Side-chain substitutions in a minibinder against tetratricopeptide repeat protein 30

Target, tetratricopeptide repeat protein 30 from Ecdysozoa: MKNFIIIITIFISQYLYDFLDALITQQTSPEEAYRKFDDLGNKHMEILRKATKRVQEARLNHDDGAVKKAVNDYEEALERYVPVLMAQAKIYWELGNYTQVEKIFRKSVEFCNEHDIWKLNVAHTLFMQENKFKEATGFYEPIVRKKYDNVSCVIFNFF

Starting binder, 65 residues: MSELERIVEAYESGKINLKEFIEALMEFLEENPEKGDEVLKKVAEVLFFGPFRRVTNEGSSSLRR

Here is the predicted structure of the unmutated complex.
Amino acid sequence: MKNFIIIITIFISQYLYDFLDALITQQTSPEEAYRKFDDLGNKHMEILRKATKRVQEARLNHDDGAVKKAVNDYEEALERYVPVLMAQAKIYWELGNYTQVEKIFRKSVEFCNEHDIWKLNVAHTLFMQENKFKEATGFYEPIVRKKYDNVSCVIFNFF
Amino acid sequence: MSELERIVEAYESGKINLKEFIEALMEFLEENPEKGDEVLKKVAEVLFFGPFRRVTNEGSSSLRR
């Protein structure tokens, strides 16, 4: 039991260290940093998929304790996955390659569709692509209802 | 002001560059290993939400007179 807790603590520290290392690597080699972020992201996608399966299995078994734990594990993995995803997307964003940014976000929709920061950055990415303005508005509207009076406030603050 | 907030302010004001920012965060984490998730969240906010973050700074400035 104690070894399991120690391993989780070490893993969290190692994950963060690897993330910060990838950020420094990006200063000299964006391509190498992208691969580091991709490795981290793939690891967390697997954790998210496994947690989703455990939720489904726990519900079929009517095991509320296992459902609660699996949901918590999912949420923790998601909070670690989103920054890595944003770091990967930012590499293409700074190059102005919004099509590639969109592809990265579409890959992650399975897990991130309810994440506020993800939704905002999807909306921004679609807005930068002139032929997708209507789709961008659809993502902005729920955000505005939560935090602002209207879509114009969100778009104005963006610019 | 917390130590983490001081590190972030130093980076956002241009007093330290990105490498110095990350190194300060690693030193902070050595002294505060339990704050890993807080640091991860702050790094994401500072580095990857640029247009959103830029708006937040302007709004705060106008409210503070």
């Amino acid at each position: 039991m104690k070894n399991f807790i120690i391993i989780i603590t070490i893993f969290i520290s190692q994950y963060l260290y690897d993330f910060l290392d990838a950020l420094i690597t990006q200063q000299t080699s964006p391509e190498e940093a992208y691969r580091k972020f991709d490795d981290l992201g793939n690891k967390h996608m697997e954790i998210l998929r496994k947690a989703t399966k455990r939720v489904q299995e726990a519900r079929l078994n009517h095991d509320d304790g296992a459902v609660k734990k699996a949901v918590n594990d999912y949420e923790e993995a998601l909070e670690r996955y989103v920054p890595v995803l944003m770091a990967q997307a930012k590499i293409y964003w700074e190059l102005g390659n919004y099509t590639q940014v969109e592809k990265i976000f579409r890959k992650s929709v399975e897990f991130c569709n309810e994440h506020d920061i993800w939704k905002l950055n999807v909306a921004h990415t679609l807005f930068m692509q002139e032929n997708k303005f209507k789709e961008a508005t659809g993502f902005y509207e729920p955000i505005v209802r939560k935090k602002y009076d209207n879509v114009s406030c969100v778009i104005f603050n963006f610019f | 002001m917390s130590e983490l907030e001081r590190i972030v302010e130093a980076y956002e004001s241009g007093k330290i560059n990105l490498k110095e920012f990350i190194e300060a965060l690693m030193e902070f984490l050595e002294e505060n290993p339990e704050k890993g998730d807080e640091v991860l969240k702050k790094v994401a906010e500072v580095l990857f939400f640029g247009p959103f973050r830029r708006v937040t700074n302007e709004g705060s400035s106008s409210l503070r007179r």

The site was a largely helical, hydrophobic surface. Binder helix 2 lay along target L16, Y17, L20, L23, I24 and Q27, while helix 3 and the following loop reached across to target R80, P83, M86, K90 and I117. All structures and binding effects here were computed, not measured in a laboratory. Each variant was built on the incumbent, the best design so far, and its substitutions were carried forward only if it took over that role.

1. With E to K at position 30 and F to Y at position 48, predicted affinity increased, making this variant the incumbent. Neither residue at 30 touched the target consistently. Y48 kept the phenylalanine's packing on target M86, A87 and K90 but lost L23 as the pose shifted. These contacts did not explain the gain.

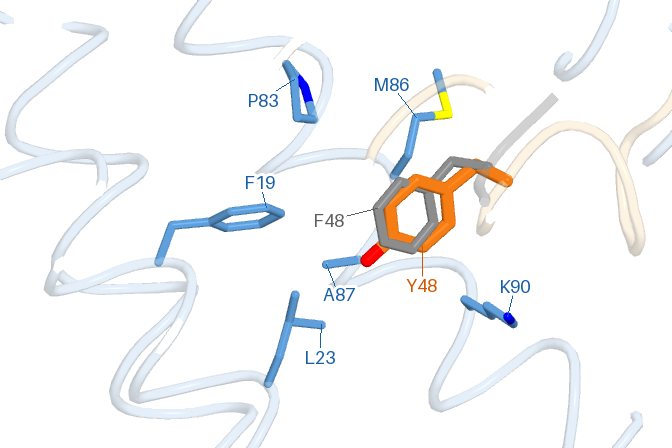
F to Y at position 48 near target L23, M86, A87 and K90, with the old side chain gray, the new one orange and target residues blue. Here and below, any dashes link polar atoms that lie close in one sampled model; a bond that most other predictions lack is treated as absent in the text.

2. I to V at position 22 with V to A at position 43 was a predicted loss for binding. V22 still met target L20, L23 and I24, but A43 gave up the valine's light contact with target F19 and L23. The binder moved, and the smaller side chains probably filled this greasy patch less well.

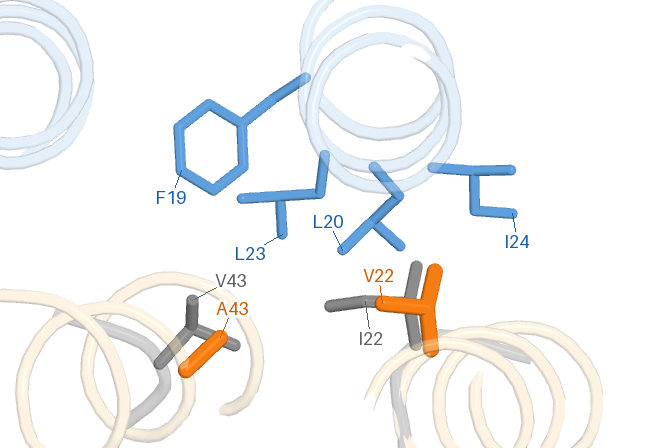
I to V at position 22 and V to A at position 43, with target F19, L20, L23 and I24.

3. In silico, K to R at position 19 with L to T at position 40 lowered affinity relative to the incumbent. Binder K19 had made no lasting contact, whereas L40 had nestled among target L16, F19, R80 and P83. The variant could not be placed reliably, though a short, polar threonine plausibly suited that hydrophobic pocket poorly.

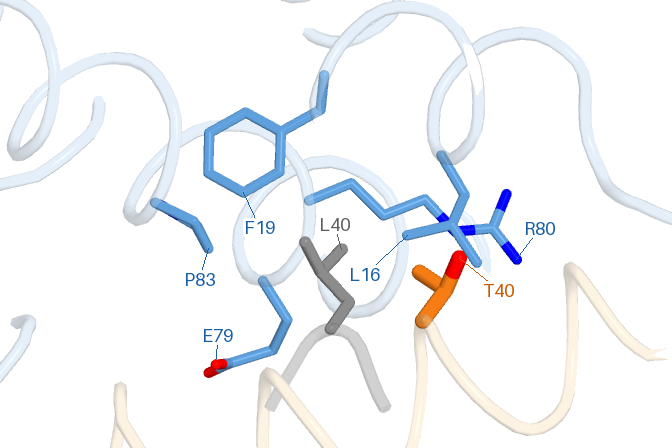
L to T at position 40, overlaid on the earlier pose, with target L16, F19, R80 and P83.

4. Carrying I to E at position 22 and K to E at position 30, the binder formed a far weaker predicted interaction, with no trustworthy pose. Position 30 had been out of contact and merely reverted to its starting residue. I22 had rested on target L20, L23 and I24, so the cost of burying a charge there was a likely explanation.

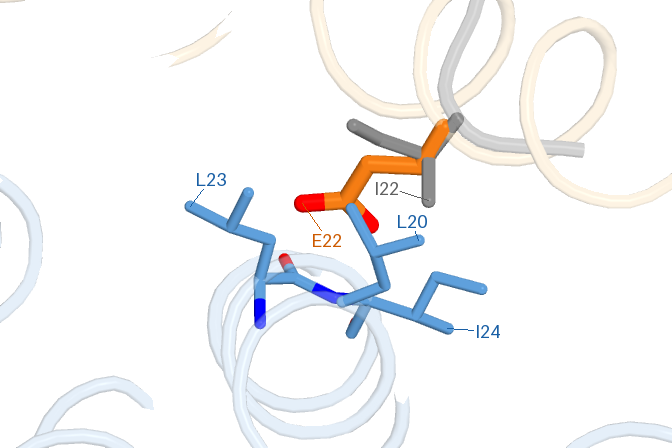
I to E at position 22, overlaid on the earlier pose, with target L20, L23 and I24.

5. G to A at position 36 and V to L at position 43 reinforced the modelled interaction and gave a new incumbent. Where valine had grazed target F19 and L23, leucine packed against both and against L20. A36 brushed target S13 and Y15 as well as L16, and binder D37 gained a backbone hydrogen bond to target Y15. Better filling and alanine's preference for helices could both have helped.

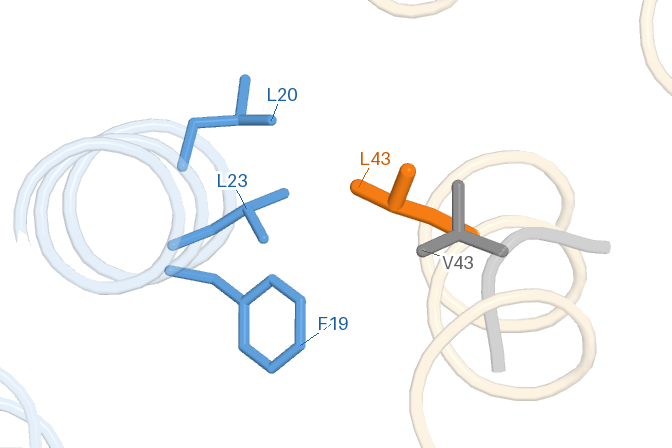
V to L at position 43, with target F19, L20 and L23.

6. Judged against the incumbent, F to I at position 49 with F to M at position 52 conferred greatly diminished predicted binding. F49 had covered target V82, M86 and I117, while I49 only skimmed N121. Residue 52 moved from target L120 to H124 in an altered pose. Removing both rings apparently cost the loop much of its hydrophobic grip.

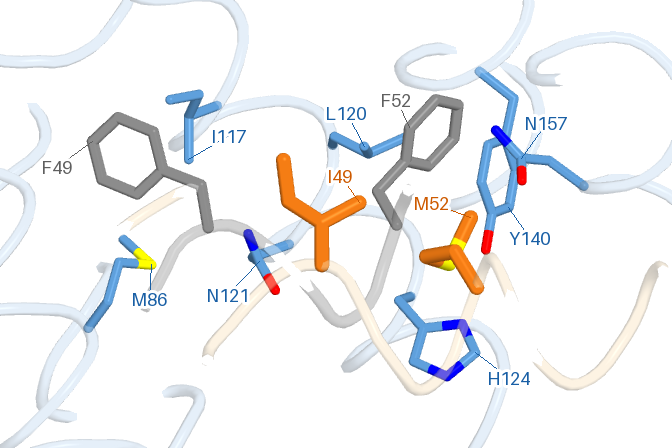
F to I at position 49 and F to M at position 52, with target M86, I117, L120, N121 and H124.

7. With L to A at position 40 and F to Y at position 49, computed affinity decreased. Alanine only grazed target Y15 and L16, abandoning the leucine's contacts with F19, R80 and P83. Y49 left target M86 and I117, lay on V82 and P83, and hydrogen-bonded to the E79 backbone. The pose changed and binder D37 lost its bonds to target Y15. The new hydrogen bond seemingly could not repay these losses.

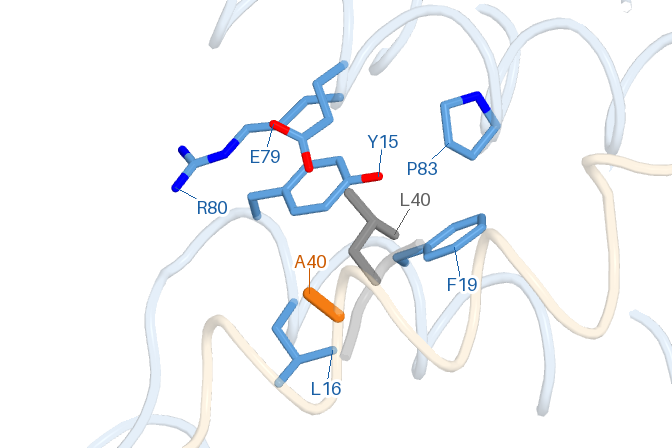
L to A at position 40, with target Y15, L16, F19, R80 and P83.

8. Y to F at position 48 with G to F at position 59 was a loss for modelled binding. In the incumbent, Y48 had come to touch target L23 and hydrogen-bond to Q26. F48 lost both but kept target F19, M86, A87 and K90. The hydroxyl may have mattered, although F59 also found target Y140 and the binder shifted, so the cause stayed uncertain.

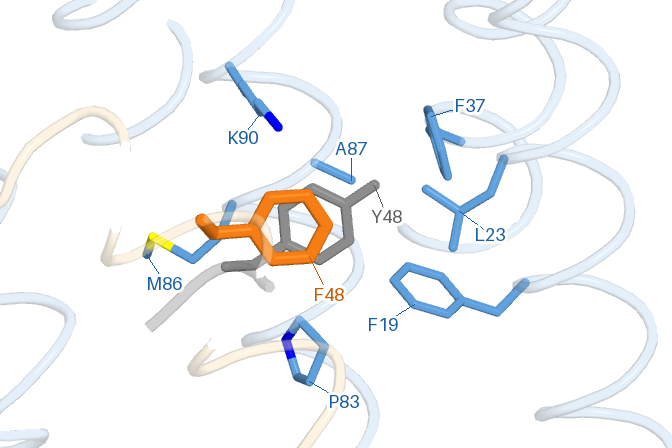
Y to F at position 48, with target F19, L23, M86, A87 and K90.

9. In silico, V to I at position 39 with R to N at position 54 improved affinity, and this variant became the incumbent. Isoleucine reached target L16, which valine had not held, while position 54 stayed out of contact. In the adjusted pose, binder L25, L29 and P33 met target L20, Y17 and T9, respectively, suggesting a snugger overall fit.

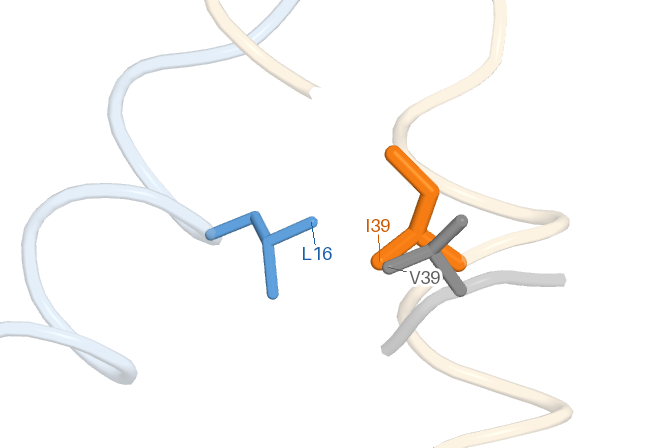
V to I at position 39, with target L16.

10. Carrying L to I at position 18 and F to I at position 52, the binder roughly matched the incumbent's predicted interaction. Residue 18 still grazed target Q27. F52 had by now settled among target M86, A89, K90, W93, F105 and N121, and I52 retained only W93 in a shifted pose. That loss cost surprisingly little, so the ring appeared dispensable.

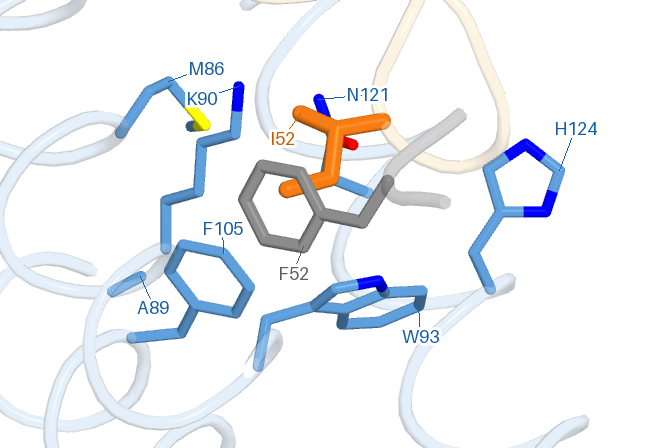
F to I at position 52, with target M86, A89, K90, W93, F105 and N121.

11. L to Q at position 25 and F to W at position 52 left the modelled interaction essentially undisturbed. Q25 still lay on target L20, and tryptophan kept all of the phenylalanine's partners. Other contacts were traded as the binder moved. The pocket seemed to accept a larger ring without rewarding it.

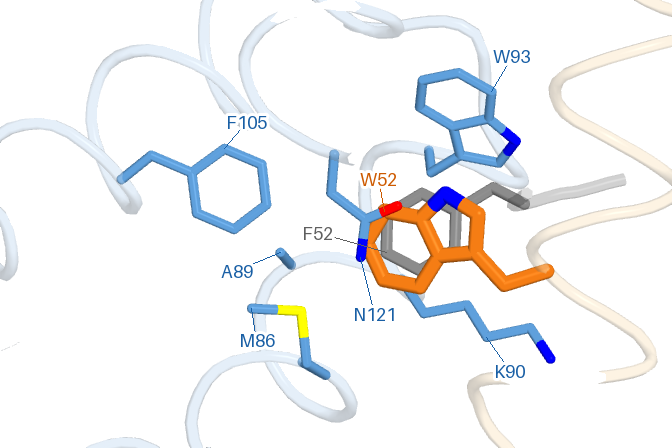
F to W at position 52, with target M86, A89, K90, W93, F105 and N121.

12. Judged against the incumbent, V to Q at position 55 with E to M at position 58 conferred no real change in predicted binding. Only a faint touch between binder V55 and target H124 disappeared at these positions, and 58 stayed free. This stretch of loop probably contributed little.

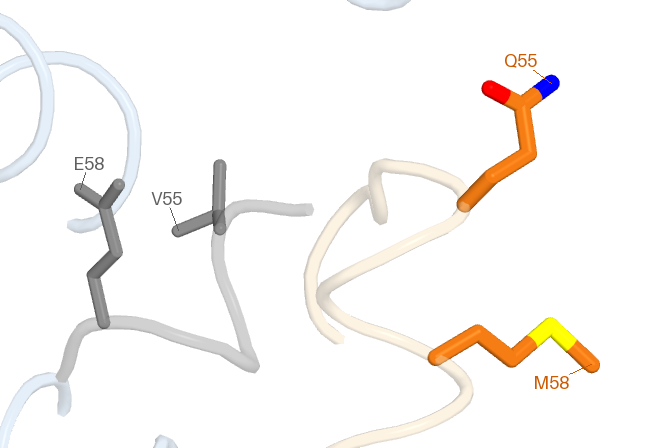
V to Q at position 55 and E to M at position 58, with the old binder overlaid on the new pose and no target residue near enough to draw.

13. With E to M at position 34 and L to M at position 43, predicted affinity decreased sharply. Residue 34 still just reached target I12, and M43 kept target F19 while adding L23. The pose moved, but the contacts did not account for so large a drop.

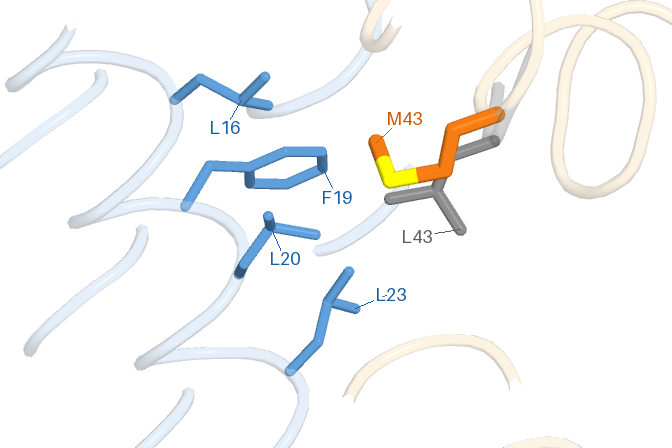
L to M at position 43, with target L16, F19, L20 and L23.

14. N to S at position 17 with A to G at position 36 was a large predicted loss for binding. Binder position 17 was off the interface in both forms. A36 had packed on target S13, Y15 and L16, whereas glycine barely reached L16 and the pose changed. Losing the methyl group may have both left a gap and loosened helix 3.

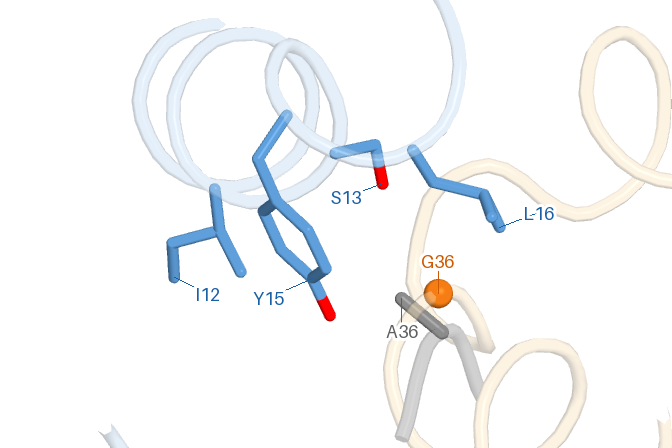
A to G at position 36, with target I12, S13, Y15 and L16.

15. In silico, P to D at position 33 with L to I at position 47 reduced affinity relative to the incumbent. D33 exchanged the proline's packing on target T9 for a hydrogen bond to S13. I47 kept a light touch on target K90 but lost L23. As the binder shifted, its Y48 left target M86 and its F52 left target A89 and F105, so the harm may have spread beyond the substituted positions.

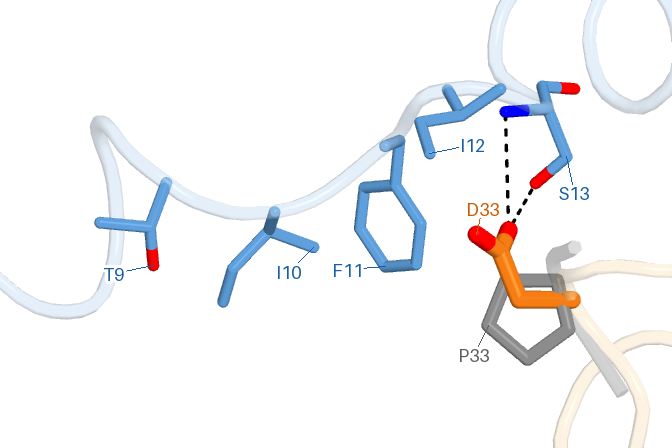
P to D at position 33, with target T9 and S13.

16. Carrying L to Y at position 18 and E to D at position 58, the binder formed a stronger predicted interaction and replaced the incumbent. Tyrosine packed against target Q27, which leucine had only brushed, and a broad ring with a polar tip plausibly suited that glutamine. Position 58 remained free. Binder M26 also gained target Y17, though contacts with target T9 and Y15 were lost.

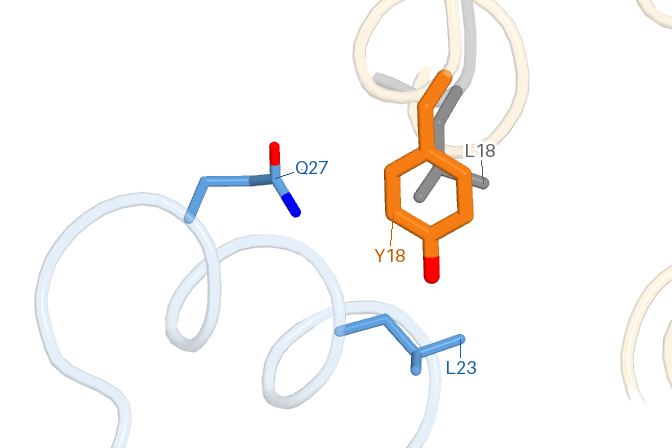
L to Y at position 18, with target L23 and Q27.

17. K to R at position 19 and A to T at position 44 left the computed interaction about the same. R19 leaned more fully on target I24 than lysine had, and T44 sat on target P83 just as alanine did. The tolerance of arginine here pointed toward T40 as the problem in variant 3.

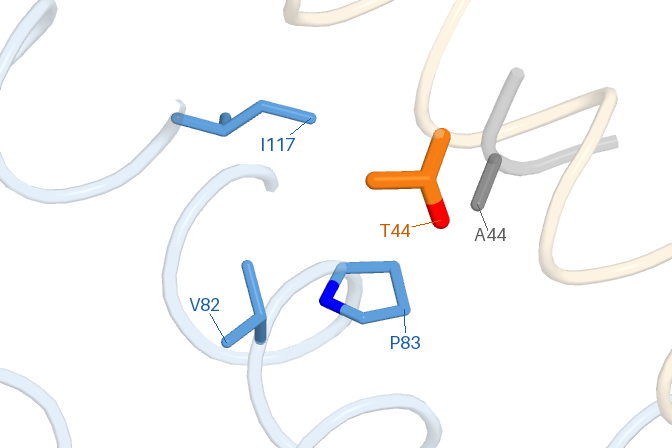
A to T at position 44, with target V82, P83 and I117.

The best design was variant 16, which combined the substitutions of variants 1, 5, 9 and 16. It had a confidently modelled interface and was predicted to bind far better than the starting binder.

Final sequence: MSELERIVEAYESGKINYKEFIEALMEFLKENPEKADEILKKLAEVLYFGPFRNVTNDGSSSLRR

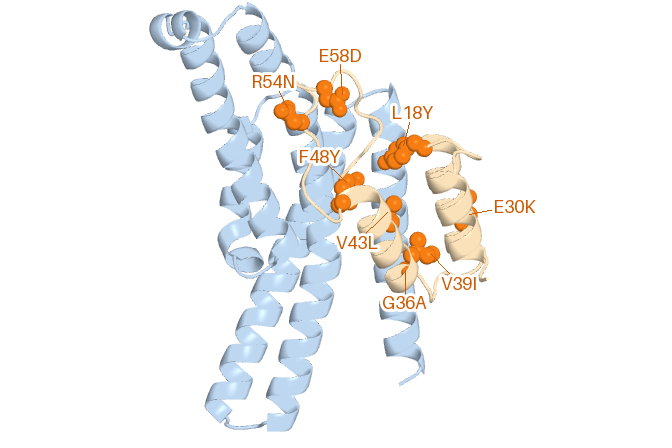
The final complex, with the target pale blue, the binder pale orange and side chains that differ from the start as orange spheres.

Because substitutions came in pairs, the preferences at single positions remain inferences. The predictions favored close hydrophobic packing along target L16, F19, L20, I24 and P83, supplied by binder I22, I39, L40 and L43, with a small A36 beside target S13 and L16. Binder L25, M26 and L29 extended that surface, and D37 formed a salt bridge with target R80. Tyrosine was favored at binder 18, against target Q27, and at 48, against target P83 and M86. Phenylalanine at 49 fared better than the alternatives tried, although it made no steady contact in the final model. Position 52, beside target W93, accepted F, I or W, and positions 55 and 58 were permissive.

The predictions disfavored variants with a charge at binder 22, smaller side chains at 22, 40 or 43, methionine at 43, glycine at 36, or both loop phenylalanines removed. Those that traded packing for a new hydrogen bond also fared worse, so the models favored keeping the hydrophobic surface well filled.